# Reshaping a minibinder for a Nostocales calcium-binding protein

The target was a calcium-binding protein from Nostocales, or possibly one domain of it.

Target sequence: MGWYYYLDDRLHFPFQAKWISRKRPEGRDVEVIEMSPEDDCLHDMFVEVRYQEGTVDDIFSARLSEINPIDVNEETAEAVADWHYWVAQGYEF

Starting minibinder: SEMERRIKEMEAALDIMEAILKAAGNKKLLKDIKKLRKSLEMLKKMMNIDAPGAPPLNRVLTVNTKKLFKEVQKVYKKLYGVPFVNQ

Modelled complex:
């Protein structure tokens, strides 16, 4: 609850990012559109991302811990970094 | 601290409003009070997370305290026509 609201309040959507996953360690360039619904974020934080390449145009949910923002404002950068730090430390939320 | 002071102010305001609304039988606003109390207890739990000095914790708490304070003020204003404290 508290982390969801903080991230929803501080992230300036939309923003450009690289989405990095285990199956795609090189990453994909995506646009982060919004927080996923709060009910989907009970155990992790998810964002809705848009991937466009050639004729492909796909929207899906991605873990915020796998999102690296590109050329974003300080507030967005700080909020993403805050979540990455929290996850890396293993703190509860 | 300022955050702890605001939490105590919100608790006092909720206690007073609950007593008035119970006496008036206003079940709708009592439901709002119940939701605000749950949010306040969550905020208090976050303050007790064993992560002292973690920079993100203070930022998260600050944003959440400001939001909850505004929500409590809205209900208080419905009852009294004025906010219980100035921001």
């Amino acid at each position: 609850m508290g982390w969801y609201y903080y991230l929803d309040d501080r992230l300036h959507f939309p923003f450009q990012a690289k989405w990095i996953s285990r199956k795609r360690p090189e990453g994909r360039d995506v646009e982060v559109i919004e927080m996923s619904p709060e009910d989907d974020c009970l155990h992790d934080m998810f964002v809705e991302v848009r991937y466009q390449e050639g004729t492909v145009d796909d929207i899906f949910s991605a873990r915020l811990s796998e999102i690296n923002p590109i050329d974003v404002n300080e507030e967005t950068a700080e909020a993403v970094a805050d979540w990455h730090y929290w996850v890396a430390q293993g703190y509860e939320f | 601290s300022e955050m702890e002071r605001r939490i105590k102010e919100m608790e006092a305001a909720l206690d007073i409003m609950e007593a008035i609304l119970k006496a008036a039988g206003n079940k709708k606003l009592l439901k709002d009070i119940k939701k605000l109390r749950k949010s306040l207890e969550m905020l208090k739990k976050m303050m007790n997370i064993d992560a002292p000095g973690a920079p993100p914790l203070n930022r998260v708490l600050t944003v959440n305290t400001k939001k909850l304070f505004k929500e409590v003020q809205k209900v208080y204003k419905k009852l009294y026509g004025v906010p219980f404290v100035n921001q």

All structures and binding effects described here were predicted by computer, and none was measured.

## The binder's second and third helices

The first mutant put phenylalanine in place of both Leu36 and Met42, and threonine in place of Asn64, and it was predicted to stabilize the complex. On the second helix, where neither old side chain had a lasting contact, Phe36 grazed target Met1 and Phe42 lay against target Trp86, a natural partner for an aromatic ring. On the third helix, Thr64 still touched target Gly2 but lacked asparagine's hydrogen bond to its backbone.

The binder also shifted, gaining contacts with target Tyr85 and Tyr91 while losing some with Gly2 and Trp86. No mutation could take sole credit, and all three passed into the parent, the design from which further mutants were made.

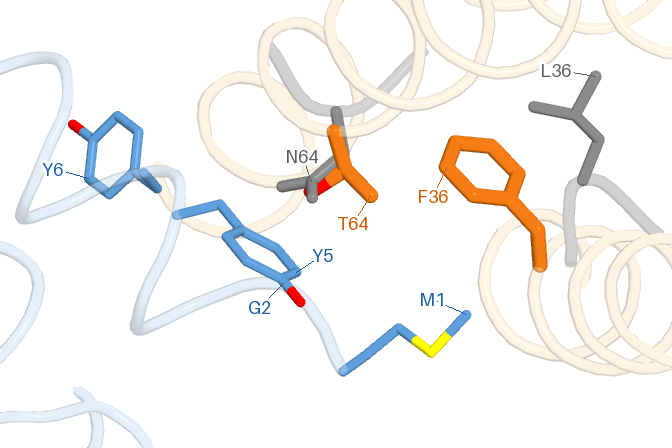
Threonine in place of Asn64 and phenylalanine in place of Leu36, with old side chains gray, new ones orange, and target Met1, Gly2, Tyr5 and Tyr6 blue. In every panel, a dashed line is a polar contact in that particular model; the text counts only contacts that most of the models share.

With glutamate in place of Lys35, isoleucine in place of Val60 and lysine in place of Thr64, the predicted effect was strongly negative. No reliable binding arrangement emerged. In the parent, Lys35 touched target Met1, while Val60 and Thr64 both met target Gly2. Glycine lets a neighboring helix come very close, so larger side chains may have crowded it, though the charge reversal could also have mattered.

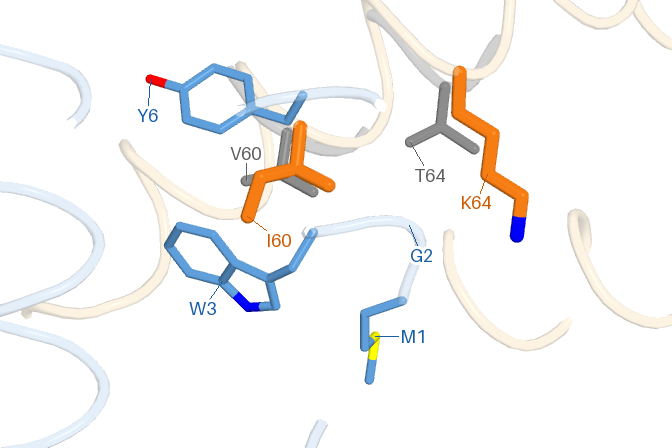
Isoleucine in place of Val60 and lysine in place of Thr64, beside target Met1, Gly2, Trp3 and Tyr6.

Leucine in place of Phe36, glycine in place of Arg59 and methionine in place of Lys67 were together predicted to be very harmful, leaving the binder's placement uncertain. Arg59 had rested on target Tyr6 and formed salt bridges with target Glu78 and Asp82. Glycine offers no charge and tends to loosen helices, but its effect could not be separated from the changes beside target Met1 and Tyr5.

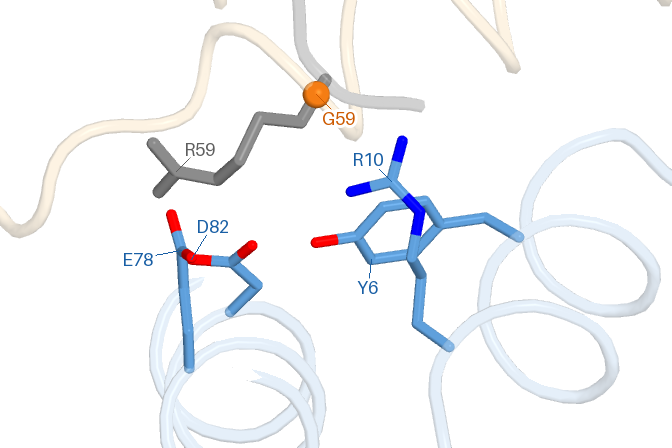
Glycine in place of Arg59, with target Tyr6, Arg10, Glu78 and Asp82.

## Along the face of the third helix

Valine in place of Lys67 was predicted to destabilize the complex. It kept the contact with target Tyr5 and added target Asp9, but the binder moved. Binder Lys35 gained a salt bridge to target Glu38 and binder Phe42 reached target Gly2 and Trp3, while contacts with target Tyr85 and Tyr91, including a hydrogen bond, disappeared. Those losses apparently outweighed the gains.

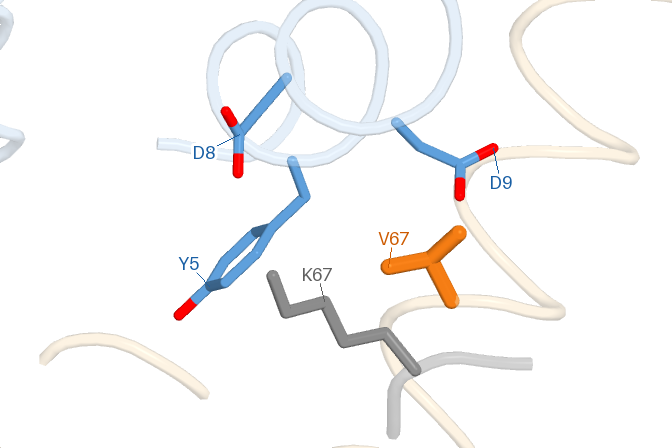
Valine in place of Lys67, near target Tyr5, Asp8 and Asp9.

The next mutant combined arginine in place of Leu57, glutamate in place of Val60 and alanine in place of Val63, with a severely negative predicted effect. It yielded no convincing complex. Leu57 had covered target Trp86, Val60 had met target Gly2, Trp3 and Tyr6, and Val63 had touched target Tyr6 and Asp9. Pressing two charges against this largely aromatic surface while shrinking a third side chain probably spoiled the hydrophobic fit.

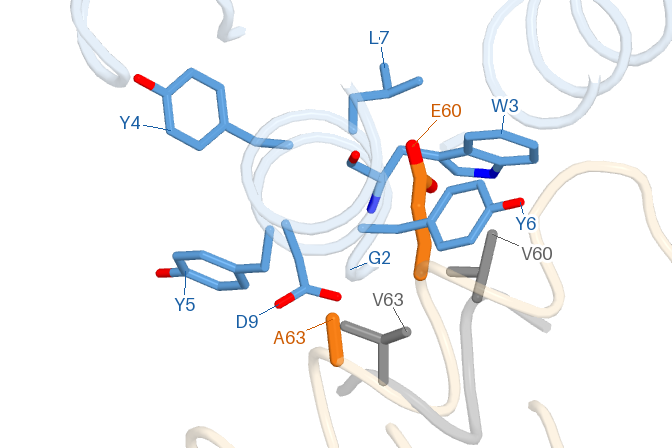
Glutamate in place of Val60 and alanine in place of Val63, overlaid on the parent's pose near target Gly2, Trp3, Tyr6 and Asp9.

Arginine in place of Lys67 was predicted to be harmless. It preserved the contact with target Tyr5 and added a salt bridge to target Asp8. Charge pairs at an interface's edge compete with water, which may be why this one brought no benefit. The parent kept lysine.

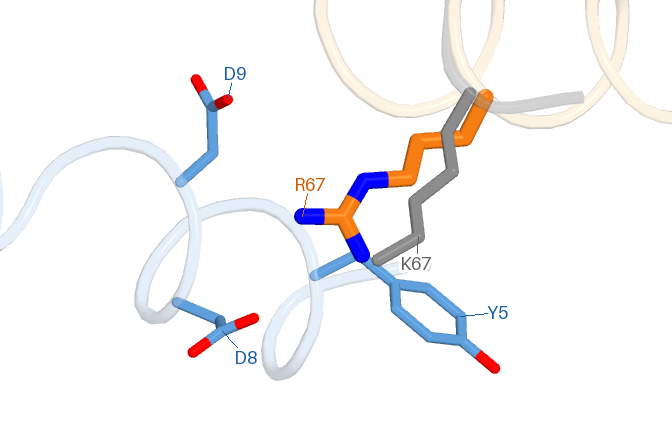
Arginine in place of Lys67, with target Tyr5, Asp8 and Asp9.

For phenylalanine in place of Tyr76, the predicted effect was neutral. Neither ring made a steady contact with the target from this far along the third helix, so the hydroxyl group seemed dispensable. The mutation was not retained.

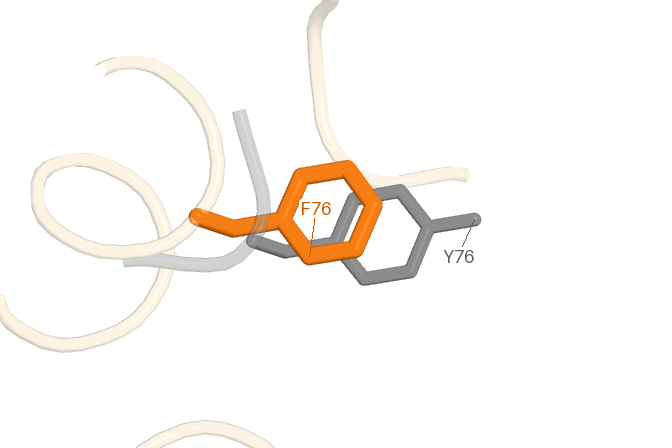
Phenylalanine in place of Tyr76, with no target residue near enough to draw.

Isoleucine in place of Pro56, lysine in place of Arg59 and threonine in place of Val63 were predicted to leave stability about the same. Ile56 extended proline's contact with target Asp82 to target Trp3 and Tyr85. Lys59 maintained both salt bridges, and Thr63, similar in shape to valine, kept the same neighbors. However, binder Pro52 and Gly53 let go of target Tyr85, perhaps cancelling any gain. The parent stayed as it was.

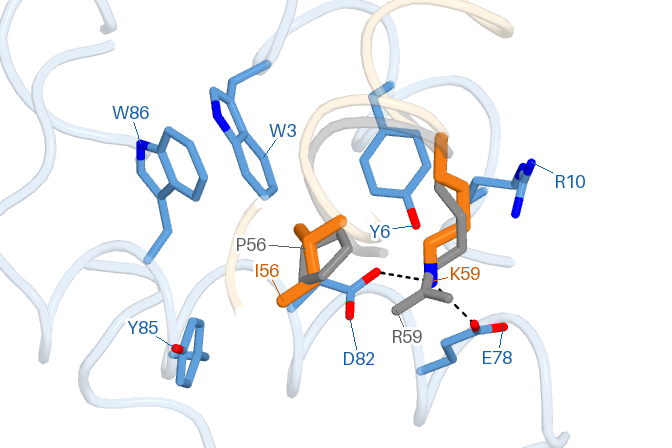
Lysine in place of Arg59 and isoleucine in place of Pro56, among target Trp3, Tyr6, Glu78, Asp82 and Tyr85.

Phenylalanine in place of Lys67 was predicted to destabilize the complex greatly. Although an aromatic ring might seem a good match for target Tyr5, the binder no longer docked reliably. Taken with valine and arginine, this suggested a preference for a long, flexible, positive side chain that could lie along the tyrosine near the acidic target Asp8 and Asp9.

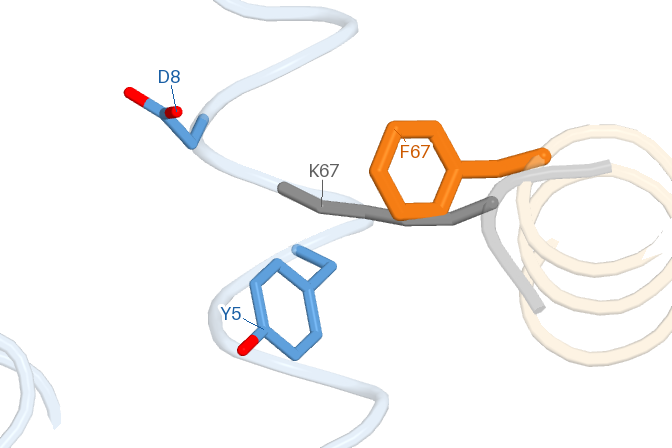
Phenylalanine in place of Lys67, beside target Tyr5 and Asp8.

## Beside the target's first residue

Tryptophan in place of Phe36 had a strongly negative predicted effect. Phenylalanine had only brushed target Met1, yet the mutant had no dependable bound structure. The larger double ring may not have fitted at this point on the second helix.

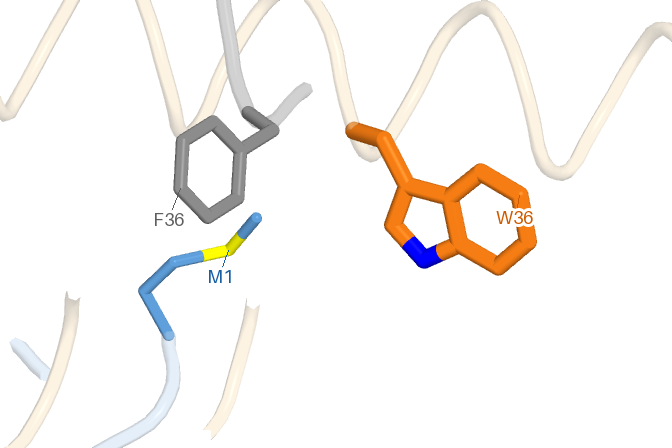
Tryptophan in place of Phe36, superimposed on the parent's pose beside target Met1.

Leucine in place of Phe36, a return to the starting residue, was also predicted to be very harmful. Docking again became uncertain, which the faint contact with target Met1 did not explain. With both larger and smaller replacements faring badly, phenylalanine may have supported the helix packing of this parent. This reversal could also have accounted for the earlier mutant containing Gly59, leaving the cost of that glycine unknown.

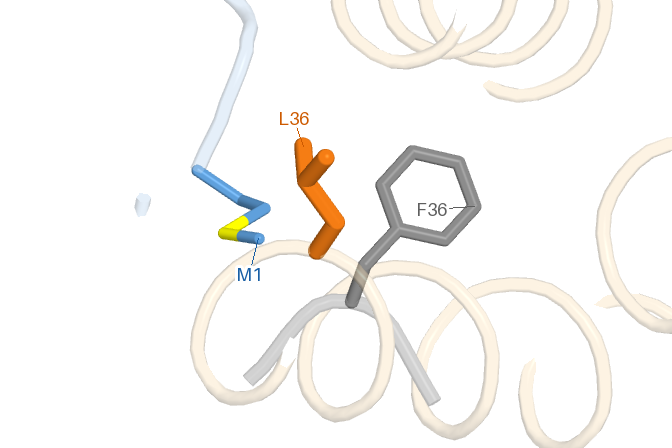
Leucine in place of Phe36, laid onto the parent's pose next to target Met1.

## Around target Tyr85 and the target's first helix

Arginine in place of Pro52 was predicted to stabilize the complex substantially. At the start of the third helix, it leaned on target Tyr85 just as proline had. Nearby, binder Asp50 in the preceding loop gained hydrogen bonds to target Tyr85 and Tyr91, and binder Leu57 reached target Met1, while binder Gly53 lost its backbone hydrogen bond to target Tyr85. Removing the rigid proline may have let the loop present its aspartate to both tyrosines. This mutant became the parent.

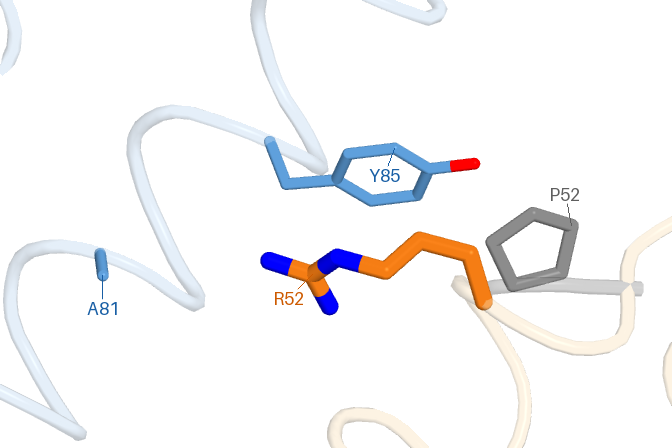
Arginine in place of Pro52, with target Ala81 and Tyr85.

With tryptophan in place of Val60, the predicted effect was sharply negative, and the binder found no clear seat. Valine had nestled against target Gly2, Trp3 and Tyr6. Tryptophan is hydrophobic too, so its bulk was the likelier problem.

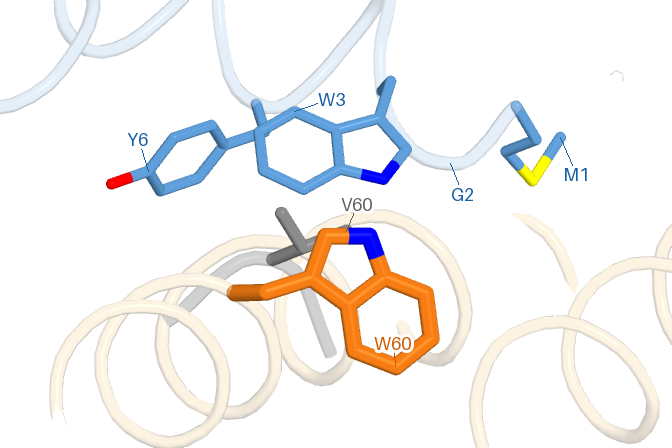
Tryptophan in place of Val60, near target Met1, Gly2, Trp3 and Tyr6.

Aspartate in place of Ser39, on the second helix, was predicted to destabilize this parent's complex severely. Serine had made only glancing contact with target Met1, and the mutant could not be placed with confidence. A charge may have been awkward in that particular arrangement, but so slight a contact explained little.

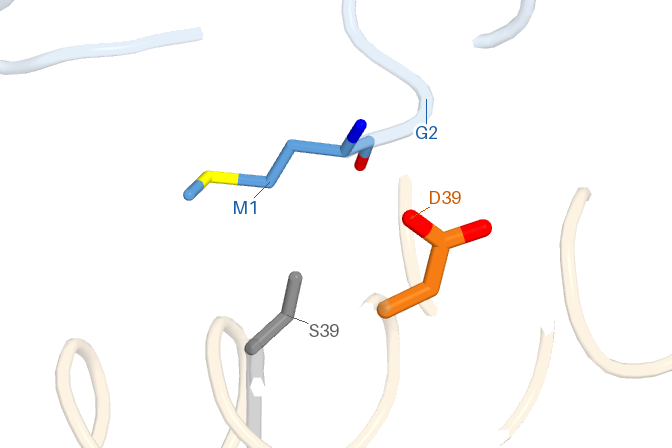
Aspartate in place of Ser39, overlaid on the parent's pose by target Met1 and Gly2.

Lysine in place of Arg5, alanine in place of Pro56 and serine in place of Thr62 were jointly predicted to be helpful. Binder positions 5 and 62, on the first and third helices, had no steady target contact before or after, and Ala56 touched target Asp82 as proline had. Binder Arg52, however, gained a salt bridge to that aspartate and a hydrogen bond to the backbone of target Ala81, while binder Leu57 left target Met1. Helix-friendly alanine plausibly helped position the arginine, although it was never tested alone. All three mutations were carried forward.

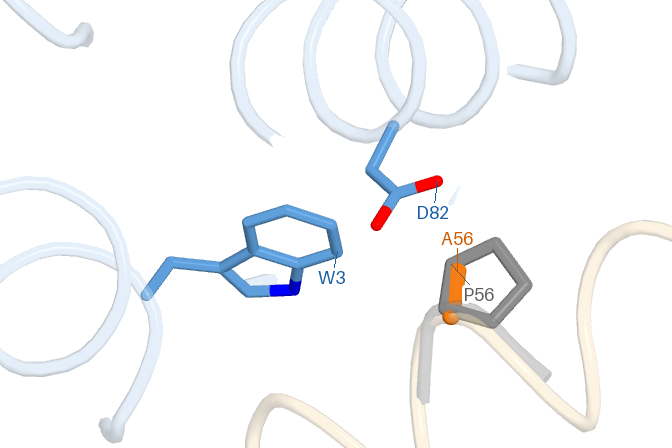
Alanine in place of Pro56, beside target Trp3 and Asp82.

## The binder's loop and the interface margins

A mutant with lysine in place of Asp50, arginine in place of Lys67 and isoleucine in place of Leu68 was predicted to be highly harmful. Its bound position was unresolved. Arg67 had been tolerated in an earlier parent and Leu68 had no lasting target contact, so suspicion fell on reversing the charge of Asp50, the hydrogen-bond partner of target Tyr85 and Tyr91. An effect of Ile68 on the binder's fold remained possible.

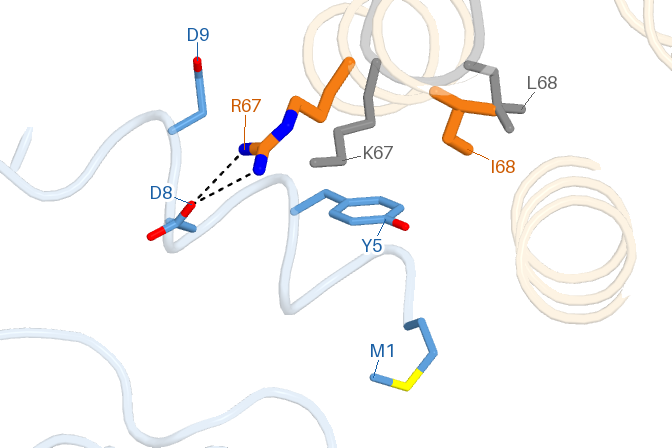
Arginine in place of Lys67 and isoleucine in place of Leu68, with target Met1, Tyr5, Asp8 and Asp9.

Glutamate in place of Ile49 was predicted to be harmless. This position at the end of the second helix had touched target Trp86 in the starting design, but now neither residue engaged the target, which probably left room for a charge. The parent kept isoleucine.

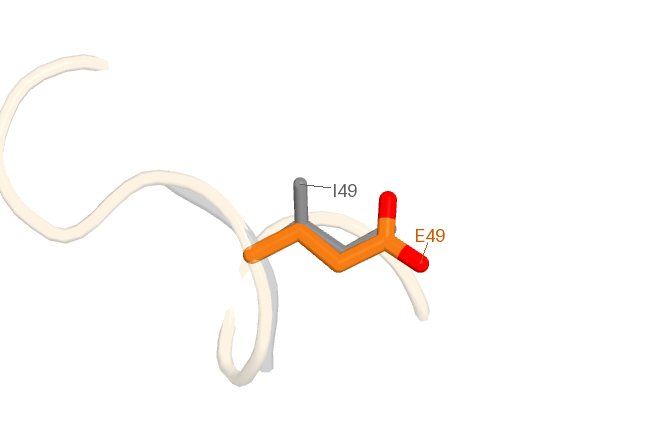
Glutamate in place of Ile49, with no target residue close enough to show.

Valine in place of Ile33, aspartate in place of Ser39 and glutamate in place of Lys77 had a neutral predicted effect and were not adopted. None of these positions on the second and third helices held a target contact before or after. Asp39 had been very costly earlier, but in this parent Ser39 no longer grazed target Met1. Either that difference or the accompanying mutations may have made the aspartate tolerable.

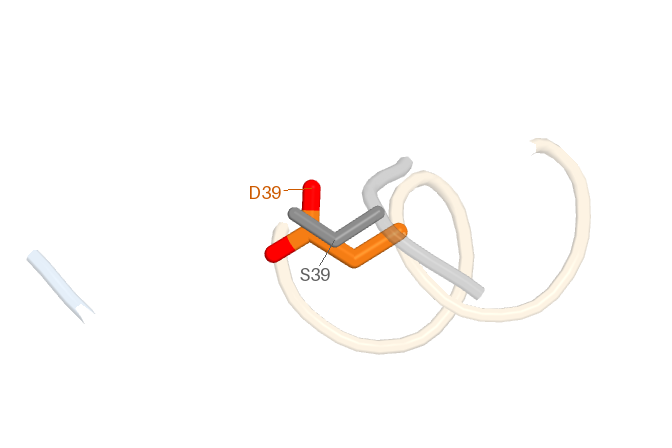
Aspartate in place of Ser39, with no target residue in drawing range.

## The whole interface

The best design was the parent carrying Lys5, Phe36, Phe42, Arg52, Ala56, Ser62 and Thr64. Its interface was modelled with confidence, and it was predicted to form a much more stable complex than the starting design.

Final sequence: SEMEKRIKEMEAALDIMEAILKAAGNKKLLKDIKKFRKSLEFLKKMMNIDARGAPALNRVLSVTTKKLFKEVQKVYKKLYGVPFVNQ

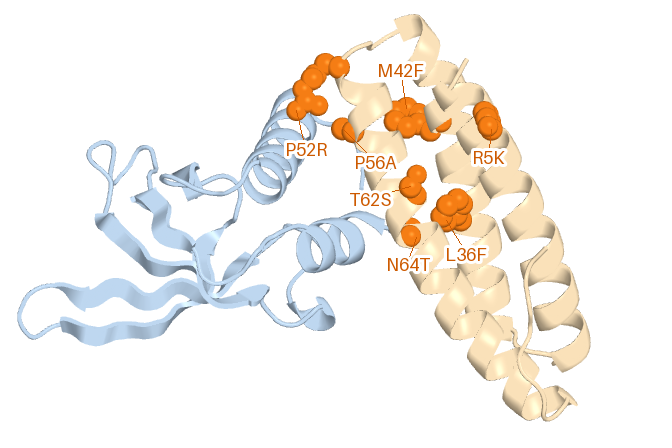
The final complex, with the target pale blue, the binder pale orange and side chains that differ from the start as orange spheres.

The predictions favored a binder that met the target's first helix with compact side chains: Val60 against target Gly2, Trp3 and Tyr6, flanked by Val63 and Thr64. Larger hydrophobic residues suited the other aromatic patch, where binder Phe42, Met46 and Leu57 covered target Trp86, the first two also reaching target Tyr91. Binder position 36 favored phenylalanine despite making little or no contact.

Around this core, the models favored Asp50 for hydrogen bonds to target Tyr85 and Tyr91, and positive residues facing the target's acids. These were Arg52 toward target Asp82, arginine or lysine at 59 toward target Glu78 and Asp82, and lysine or arginine at 67 along target Tyr5. The preferred design had also shed both prolines near the start of its third helix.

The predictions argued against bulk at binder position 60, valine or phenylalanine at 67, and leucine or tryptophan at 36. Combined mutants cast less certain doubt on charges at 57, 60 and 64 and on lysine at 50, while aspartate at 39 was a risk that depended on the rest of the design.